Client: A tyrosine between a glycine and an alanine marks this site on the Transcription regulator PadR N-terminal domain-containing protein from Bacillota.

The target is: MRDNTKSGALTEVTFYILLSLYTPRHGYAVMQFIEDKTKGQLLLGAGTLYGALTSLEKKGWITPYGDLEKRKKEYCITPQGKEIAEKELARLHELVNIADTIIGGAYE

My starting minibinder is: SREEFERLRREMRRRFLEAVRERREQGIELVGDPDELLEQMDAFMREAPREGRAARDDLEFILDFYIYALTEEQ

The predicted pose of the binder on its target:
Amino acid sequence: MRDNTKSGALTEVTFYILLSLYTPRHGYAVMQFIEDKTKGQLLLGAGTLYGALTSLEKKGWITPYGDLEKRKKEYCITPQGKEIAEKELARLHELVNIADTIIGGAYE
Amino acid sequence: SREEFERLRREMRRRFLEAVRERREQGIELVGDPDELLEQMDAFMREAPREGRAARDDLEFILDFYIYALTEEQ
Repeated sequence: MRDNTKSGALTEVTFYILLSLYTPRHGYAVMQFIEDKTKGQLLLGAGTLYGALTSLEKKGWITPYGDLEKRKKEYCITPQGKEIAEKELARLHELVNIADTIIGGAYE
Repeated sequence: SREEFERLRREMRRRFLEAVRERREQGIELVGDPDELLEQMDAFMREAPREGRAARDDLEFILDFYIYALTEEQ
């Protein structure tokens, strides 16, 4: 369980939140998306989720979406957030390729 | 102030309980357990001042979060 140096890698929680918000979602639905996709392995508390959403909004990676007057605050990923998510995906692809070579044994 | 924060806490609890009553009166099936959700919301609010999250907007987020949970489809 190790440190990335300064590669700009996202935490797993941050990446999942960005992915969930490719579709506009309420914060609670973000939590449920992550629970479903991780088959219960990652359950966020309301405080952790609020802090993460607030941080991502300040960075400009997500933005409030929809009618905020209706007591239903949804979020959606921004173009900048999509660029960040795409960069993370590329980083993970490189890692998977390396792992496949070593562990999977590209024997042919 | 502390008095203003406690007034906000009372307001949020009242609004949550009103949301529960309204949904029940309308025949809306509740998915989340209201007592458990209220307790979770209270736990957040008890820690909010210490974490710098005691403004109205912070508490409005949490109220909205738990009201949504009442009817969120699993």

Consultant: That is target Y28, which meets the binder's third helix. Every structure here, and every gain, loss or lack of change, is computed rather than measured.

Client: Binder F44 touches target G47, and binder A69 touches Y28. Do F44L and A69Y give better affinity?

Consultant: No, far poorer predicted affinity, with no reliable pose. Tyrosine may crowd Y28, but the two effects can't be separated. The start remains our reference, the best design so far.

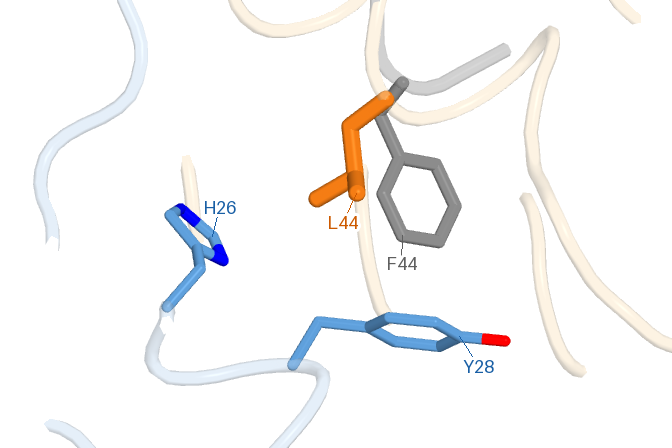
F44L with target H26 and Y28, old binder laid onto the new pose; old side chains are gray, new ones orange, target residues blue. The close-ups each come from a single predicted structure, whose polar contacts are dashed; only those that persist from model to model count as bonds in the text.

Client: Binder I62 grazes target A46, L63 has no steady partner, and D64 hydrogen-bonds to target H26 and K73's backbone. Would you anticipate weaker binding from I62F, L63Q and D64W?

Consultant: Yes, weaker binding is expected. The placement becomes uncertain, perhaps because tryptophan can't accept aspartate's hydrogen bonds.

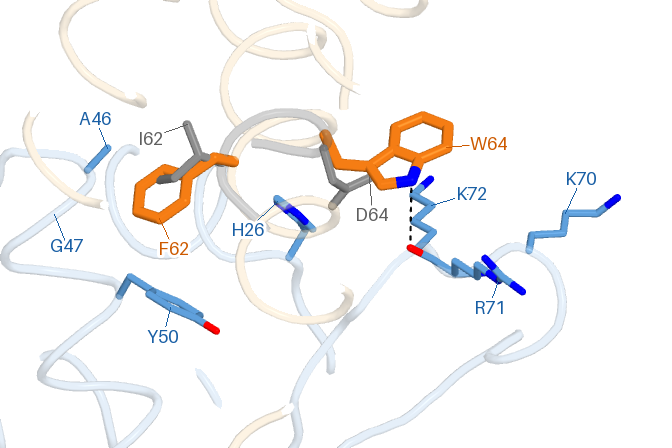
D64W and I62F with target H26, A46 and Y50.

Client: Assess whether F44V, I62A and D64E, at positions facing target G47, A46 and H26, damage binding.

Consultant: They do; predicted binding suffers badly, and no clear pose emerges. Two smaller side chains may leave the packing loose.

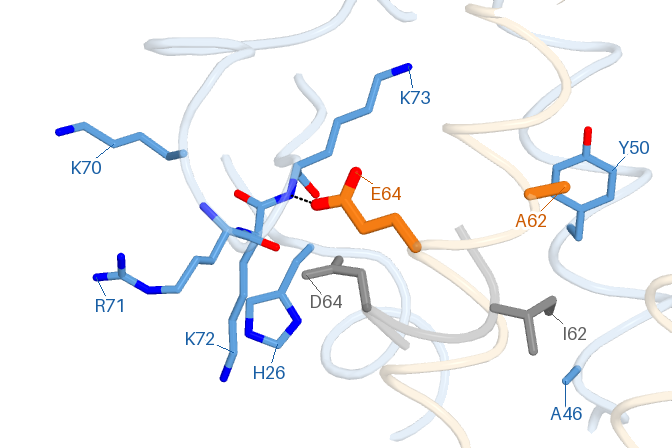
D64E and I62A with target H26, A46 and K73.

Client: Binder D58 hydrogen-bonds to target Y50, and binder E72 rests on Y28. Would D58E with E72A be an upgrade?

Consultant: Yes, a predicted upgrade, and the new reference. E58 lies against Y50 without that bond, and A72 still meets Y28. Binder F44 shifts from target G47 to G45, F61 gains target L49, and Y66 leaves target A46. Longer reach at 58 or less charge beside Y28 could explain it.

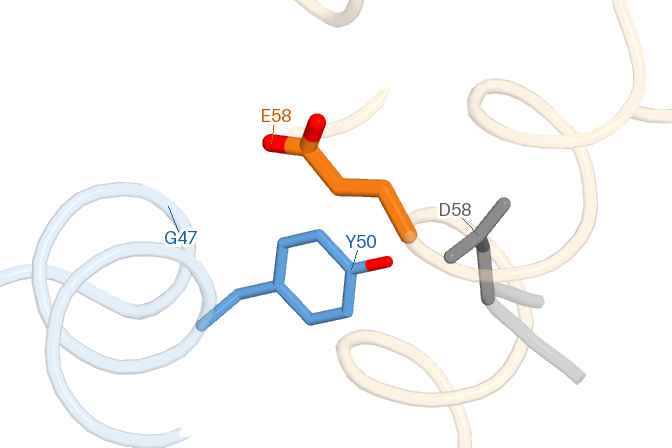
D58E with target G47 and Y50.

Client: Binder Y68 lies against target H26, Y28 and K72. Does Y68D push affinity up or down?

Consultant: Down, in the prediction. Aspartate gains a hydrogen bond to H26 and a salt bridge with K72, but binder D64 loses its bond to H26. The ring and that bond are probably worth more.

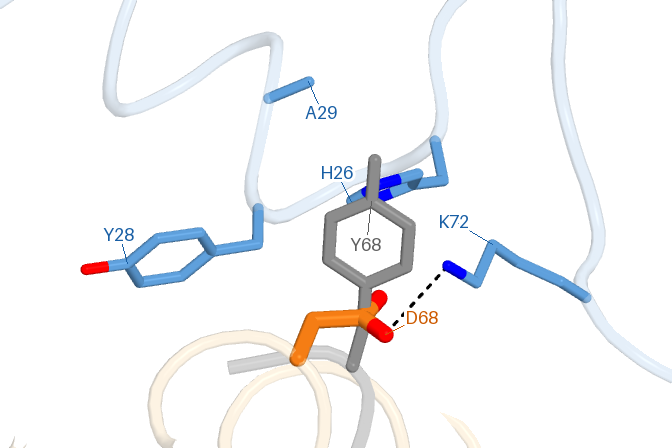
Y68D with target H26, Y28 and K72.

Client: Binder F61 sits against target L49, Y50 and L53. Does F61E, with Y68A beside target Y28, improve affinity?

Consultant: No, computed affinity is much poorer, with no settled pose. Putting a charge against leucines while removing two rings is probably costly.

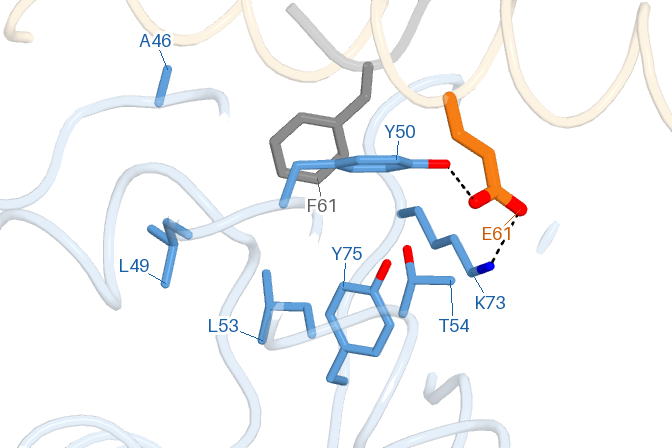
F61E with target L49, Y50 and L53.

Client: Binder F65 nestles among target G27, Y28, M31, A46 and L49. Would F65R, with F44H and I62V by target G45 and A46, bind less well?

Consultant: Yes, far weaker binding is expected, without a dependable pose. Arginine likely suits that largely nonpolar pocket poorly.

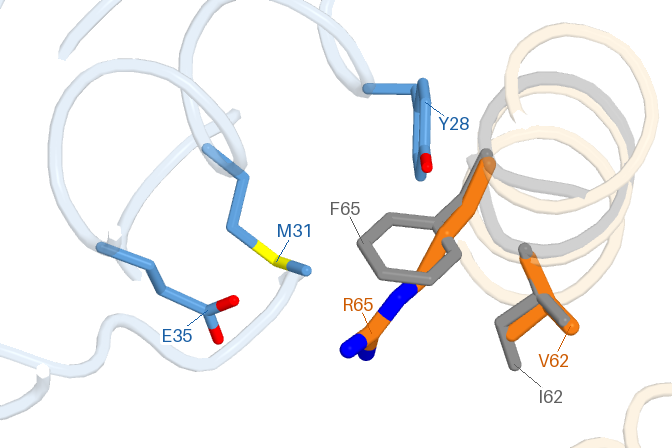
F65R and I62V with target Y28, M31 and E35, old binder laid onto the new pose.

Client: Does F65R in that pocket damage binding alongside F44N and D64E, facing target G45 and H26?

Consultant: It does; modelled binding suffers severely, and docking is again uncertain. The shared arginine is a suspect, though neither step isolates it.

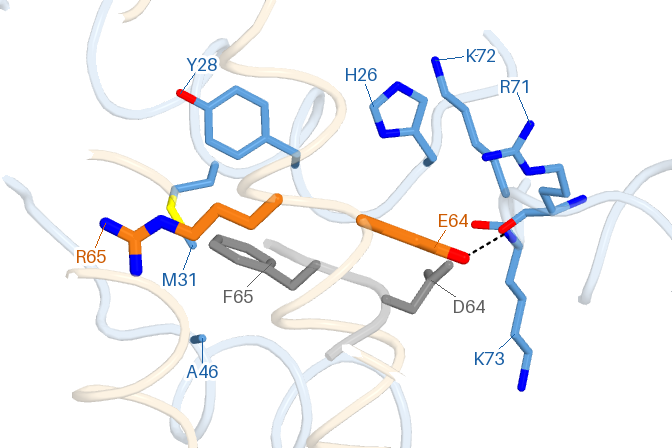
F65R and D64E with target H26, Y28 and M31.

Client: Binder D64 and Y68 both touch target H26. Would D64E with Y68F be an upgrade?

Consultant: No, a predicted downgrade. E64 only brushes target H26 and K72, while F68 keeps H26 and Y28 but loses K72. The longer acid may misplace the group that bonded to H26.

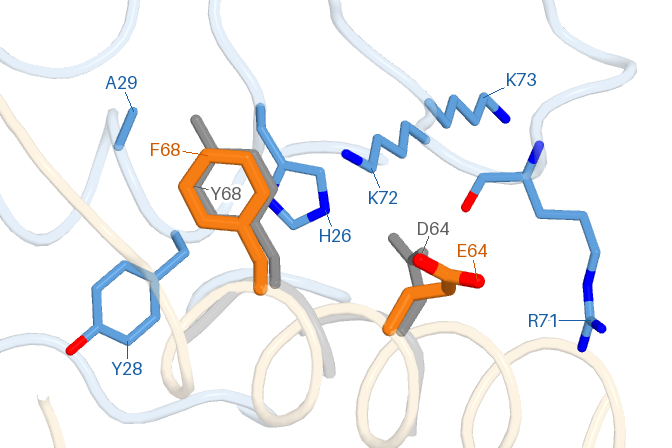
Y68F and D64E with target H26, Y28 and K72.

Client: Which way does affinity go with F44R, by target G45, and F65S, in the pocket?

Consultant: Sharply down, by prediction, with no trustworthy pose. Serine probably leaves the pocket unfilled, though arginine may contribute.

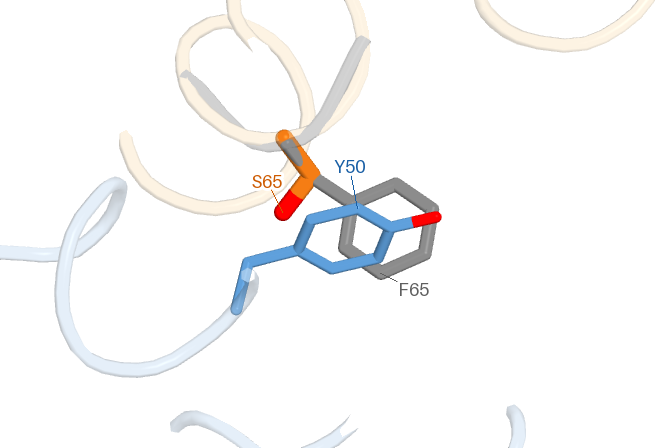
F65S with target Y50, old binder laid onto the new pose.

Client: Binder A54 skims target Y50, while Y68 and A69 meet target Y28. Do A54G, Y68G and A69V give better affinity?

Consultant: No, much poorer computed affinity, and the placement is unresolved. Glycines may loosen the helix, besides costing it a ring.

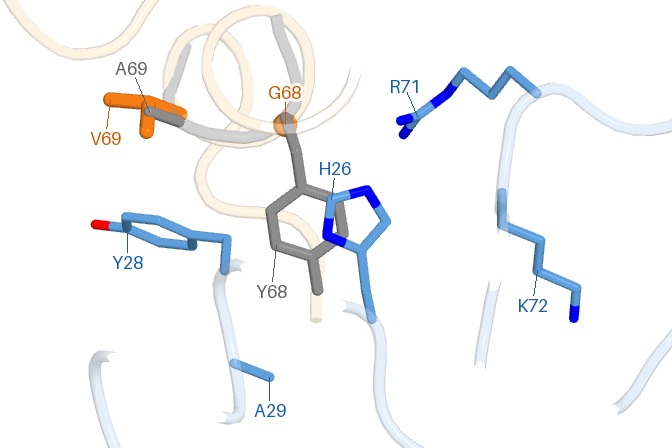
Y68G and A69V with target H26 and Y28.

Client: Binder I62 grazes target A46, and binder A72 touches Y28. Would you anticipate weaker binding from I62P and A72S?

Consultant: Yes, weaker binding is predicted. Neither new residue holds a steady contact, binder F44 shifts to target G47 and Y50, and F61 loses target L49. Proline may distort the third helix.

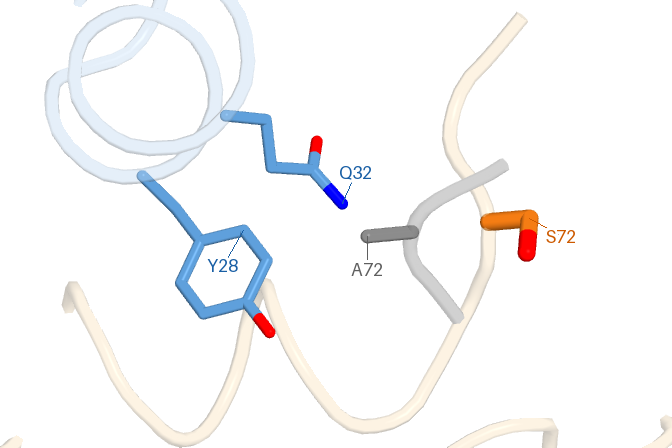
A72S with target Y28 and Q32.

Client: Binder F44 meets target G45, while E58 and F61 share target Y50. Do F44A, E58A and F61S damage binding?

Consultant: They do; predicted binding suffers greatly, with no convincing pose. Shortening all three probably removes too much packing surface.

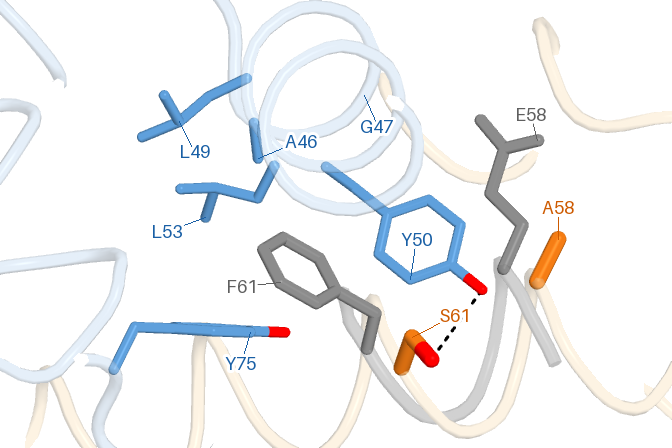
F61S and E58A with target L49, Y50 and L53.

Client: Binder Q40 has no steady contact, F44 touches target G45, and Y68 touches target H26, Y28 and K72. Would Q40K, F44E and Y68E be an upgrade?

Consultant: Yes, a computed upgrade, and all three enter the reference. K40 stays unengaged. E44 hydrogen-bonds to the backbone of target A46 and G47, plausibly because amides near a helix's start welcome an acid. E68 bonds to H26 and forms a salt bridge with K72, while binder D64 loses its H26 bond. This step alone can't apportion credit.

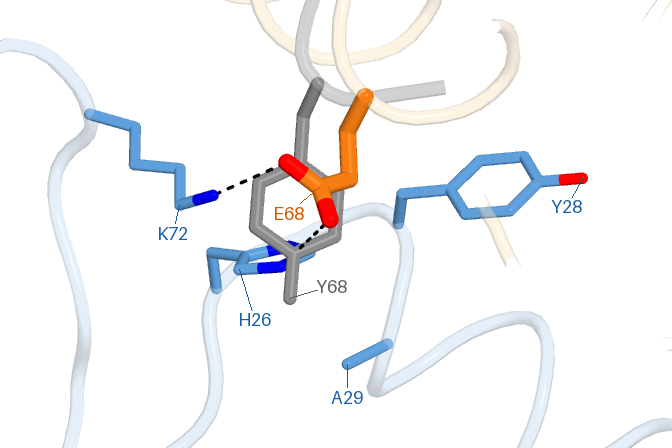
Y68E with target H26, Y28 and K72.

Client: Binder F65 fills the pocket, and binder E73 makes a backbone hydrogen bond with target Q32. Do F65Y and E73Q push affinity up or down?

Consultant: Down, as modelled. Y65 keeps the same neighbours, while Q73 hardly reaches Q32. Burying a hydroxyl or losing that bond could be responsible.

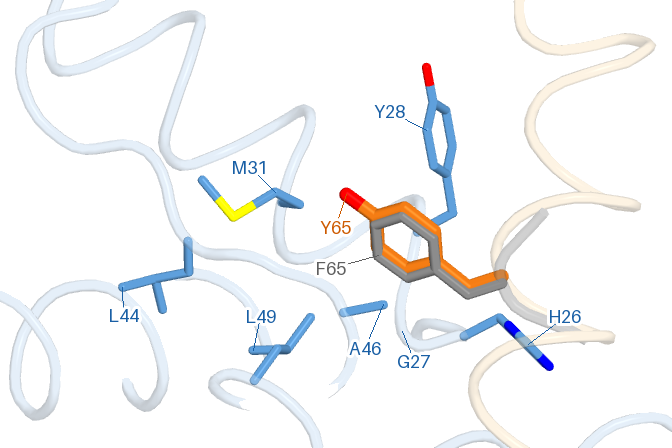
F65Y with target G27, Y28, M31, A46 and L49.

Client: Binder E68 bonds to target H26 and pairs with target K72. Does E68Y give better affinity than the reference has?

Consultant: Yes, better predicted affinity, so it becomes the reference. Tyrosine lies against target H26 and Y28, and binder D64 regains its H26 bond. As with Y68D, an acid here seems to compete for that histidine. The preceding gain therefore probably comes from F44E, Q40K or both.

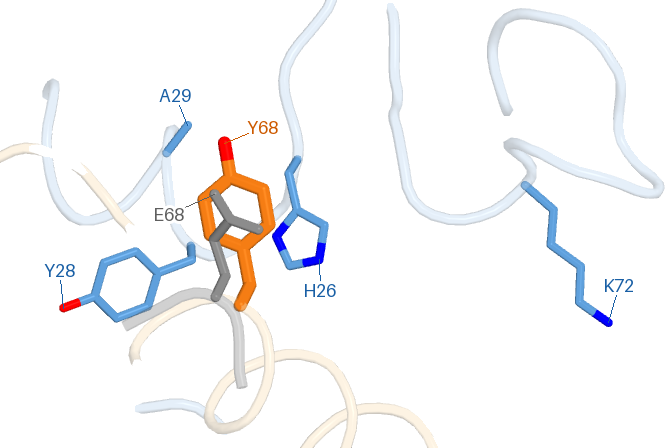
E68Y with target H26, Y28 and K72.

Client: Would F65G, removing the ring between target Y28, M31 and L49, bind less well?

Consultant: Yes, far weaker binding is expected, with no credible pose. This lone substitution shows F65 matters; glycine presumably empties the pocket and softens the helix.

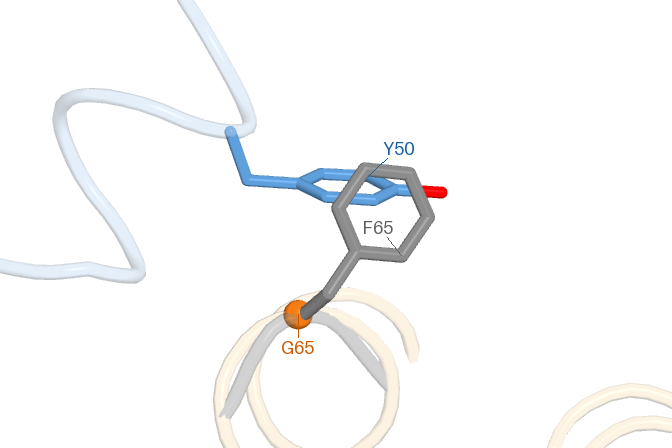
F65G with target Y50, old binder laid onto the new pose.

Client: Which design comes out best?

Consultant: The one carrying Q40K, F44E, D58E and E72A, predicted to bind far better than the start, with a confidently modelled interface: SREEFERLRREMRRRFLEAVRERREQGIELVGDPDELLEKMDAEMREAPREGRAARDELEFILDFYIYALTAEQ

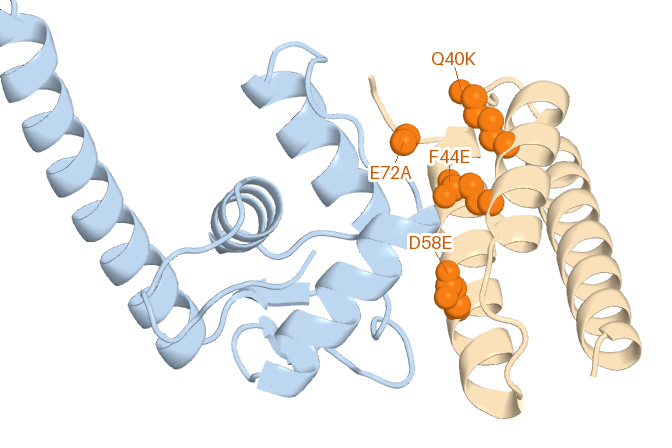
The final complex, target pale blue and binder pale orange, with side chains differing from the start as orange spheres.

Client: What does this target want from a binder?

Consultant: The predictions favor three aromatic residues along one binder helix: F61 against target L49, Y50 and L53, F65 in the pocket by target G27 and M31, and Y68 against target H26 and Y28. Around them, they favor binder acids: D64 bonding to H26, E44 to the A46 and G47 backbone, and E58 resting on Y50. Small alanines at binder 69 and 72 appear to suit Y28.

They disfavor glycine at 65 and acids at 68, even with a salt bridge. The other preferences rest on combined substitutions and are less certain, including avoiding polar replacements at 61 or 65, longer side chains at 64, and proline or further glycines within the contact helix.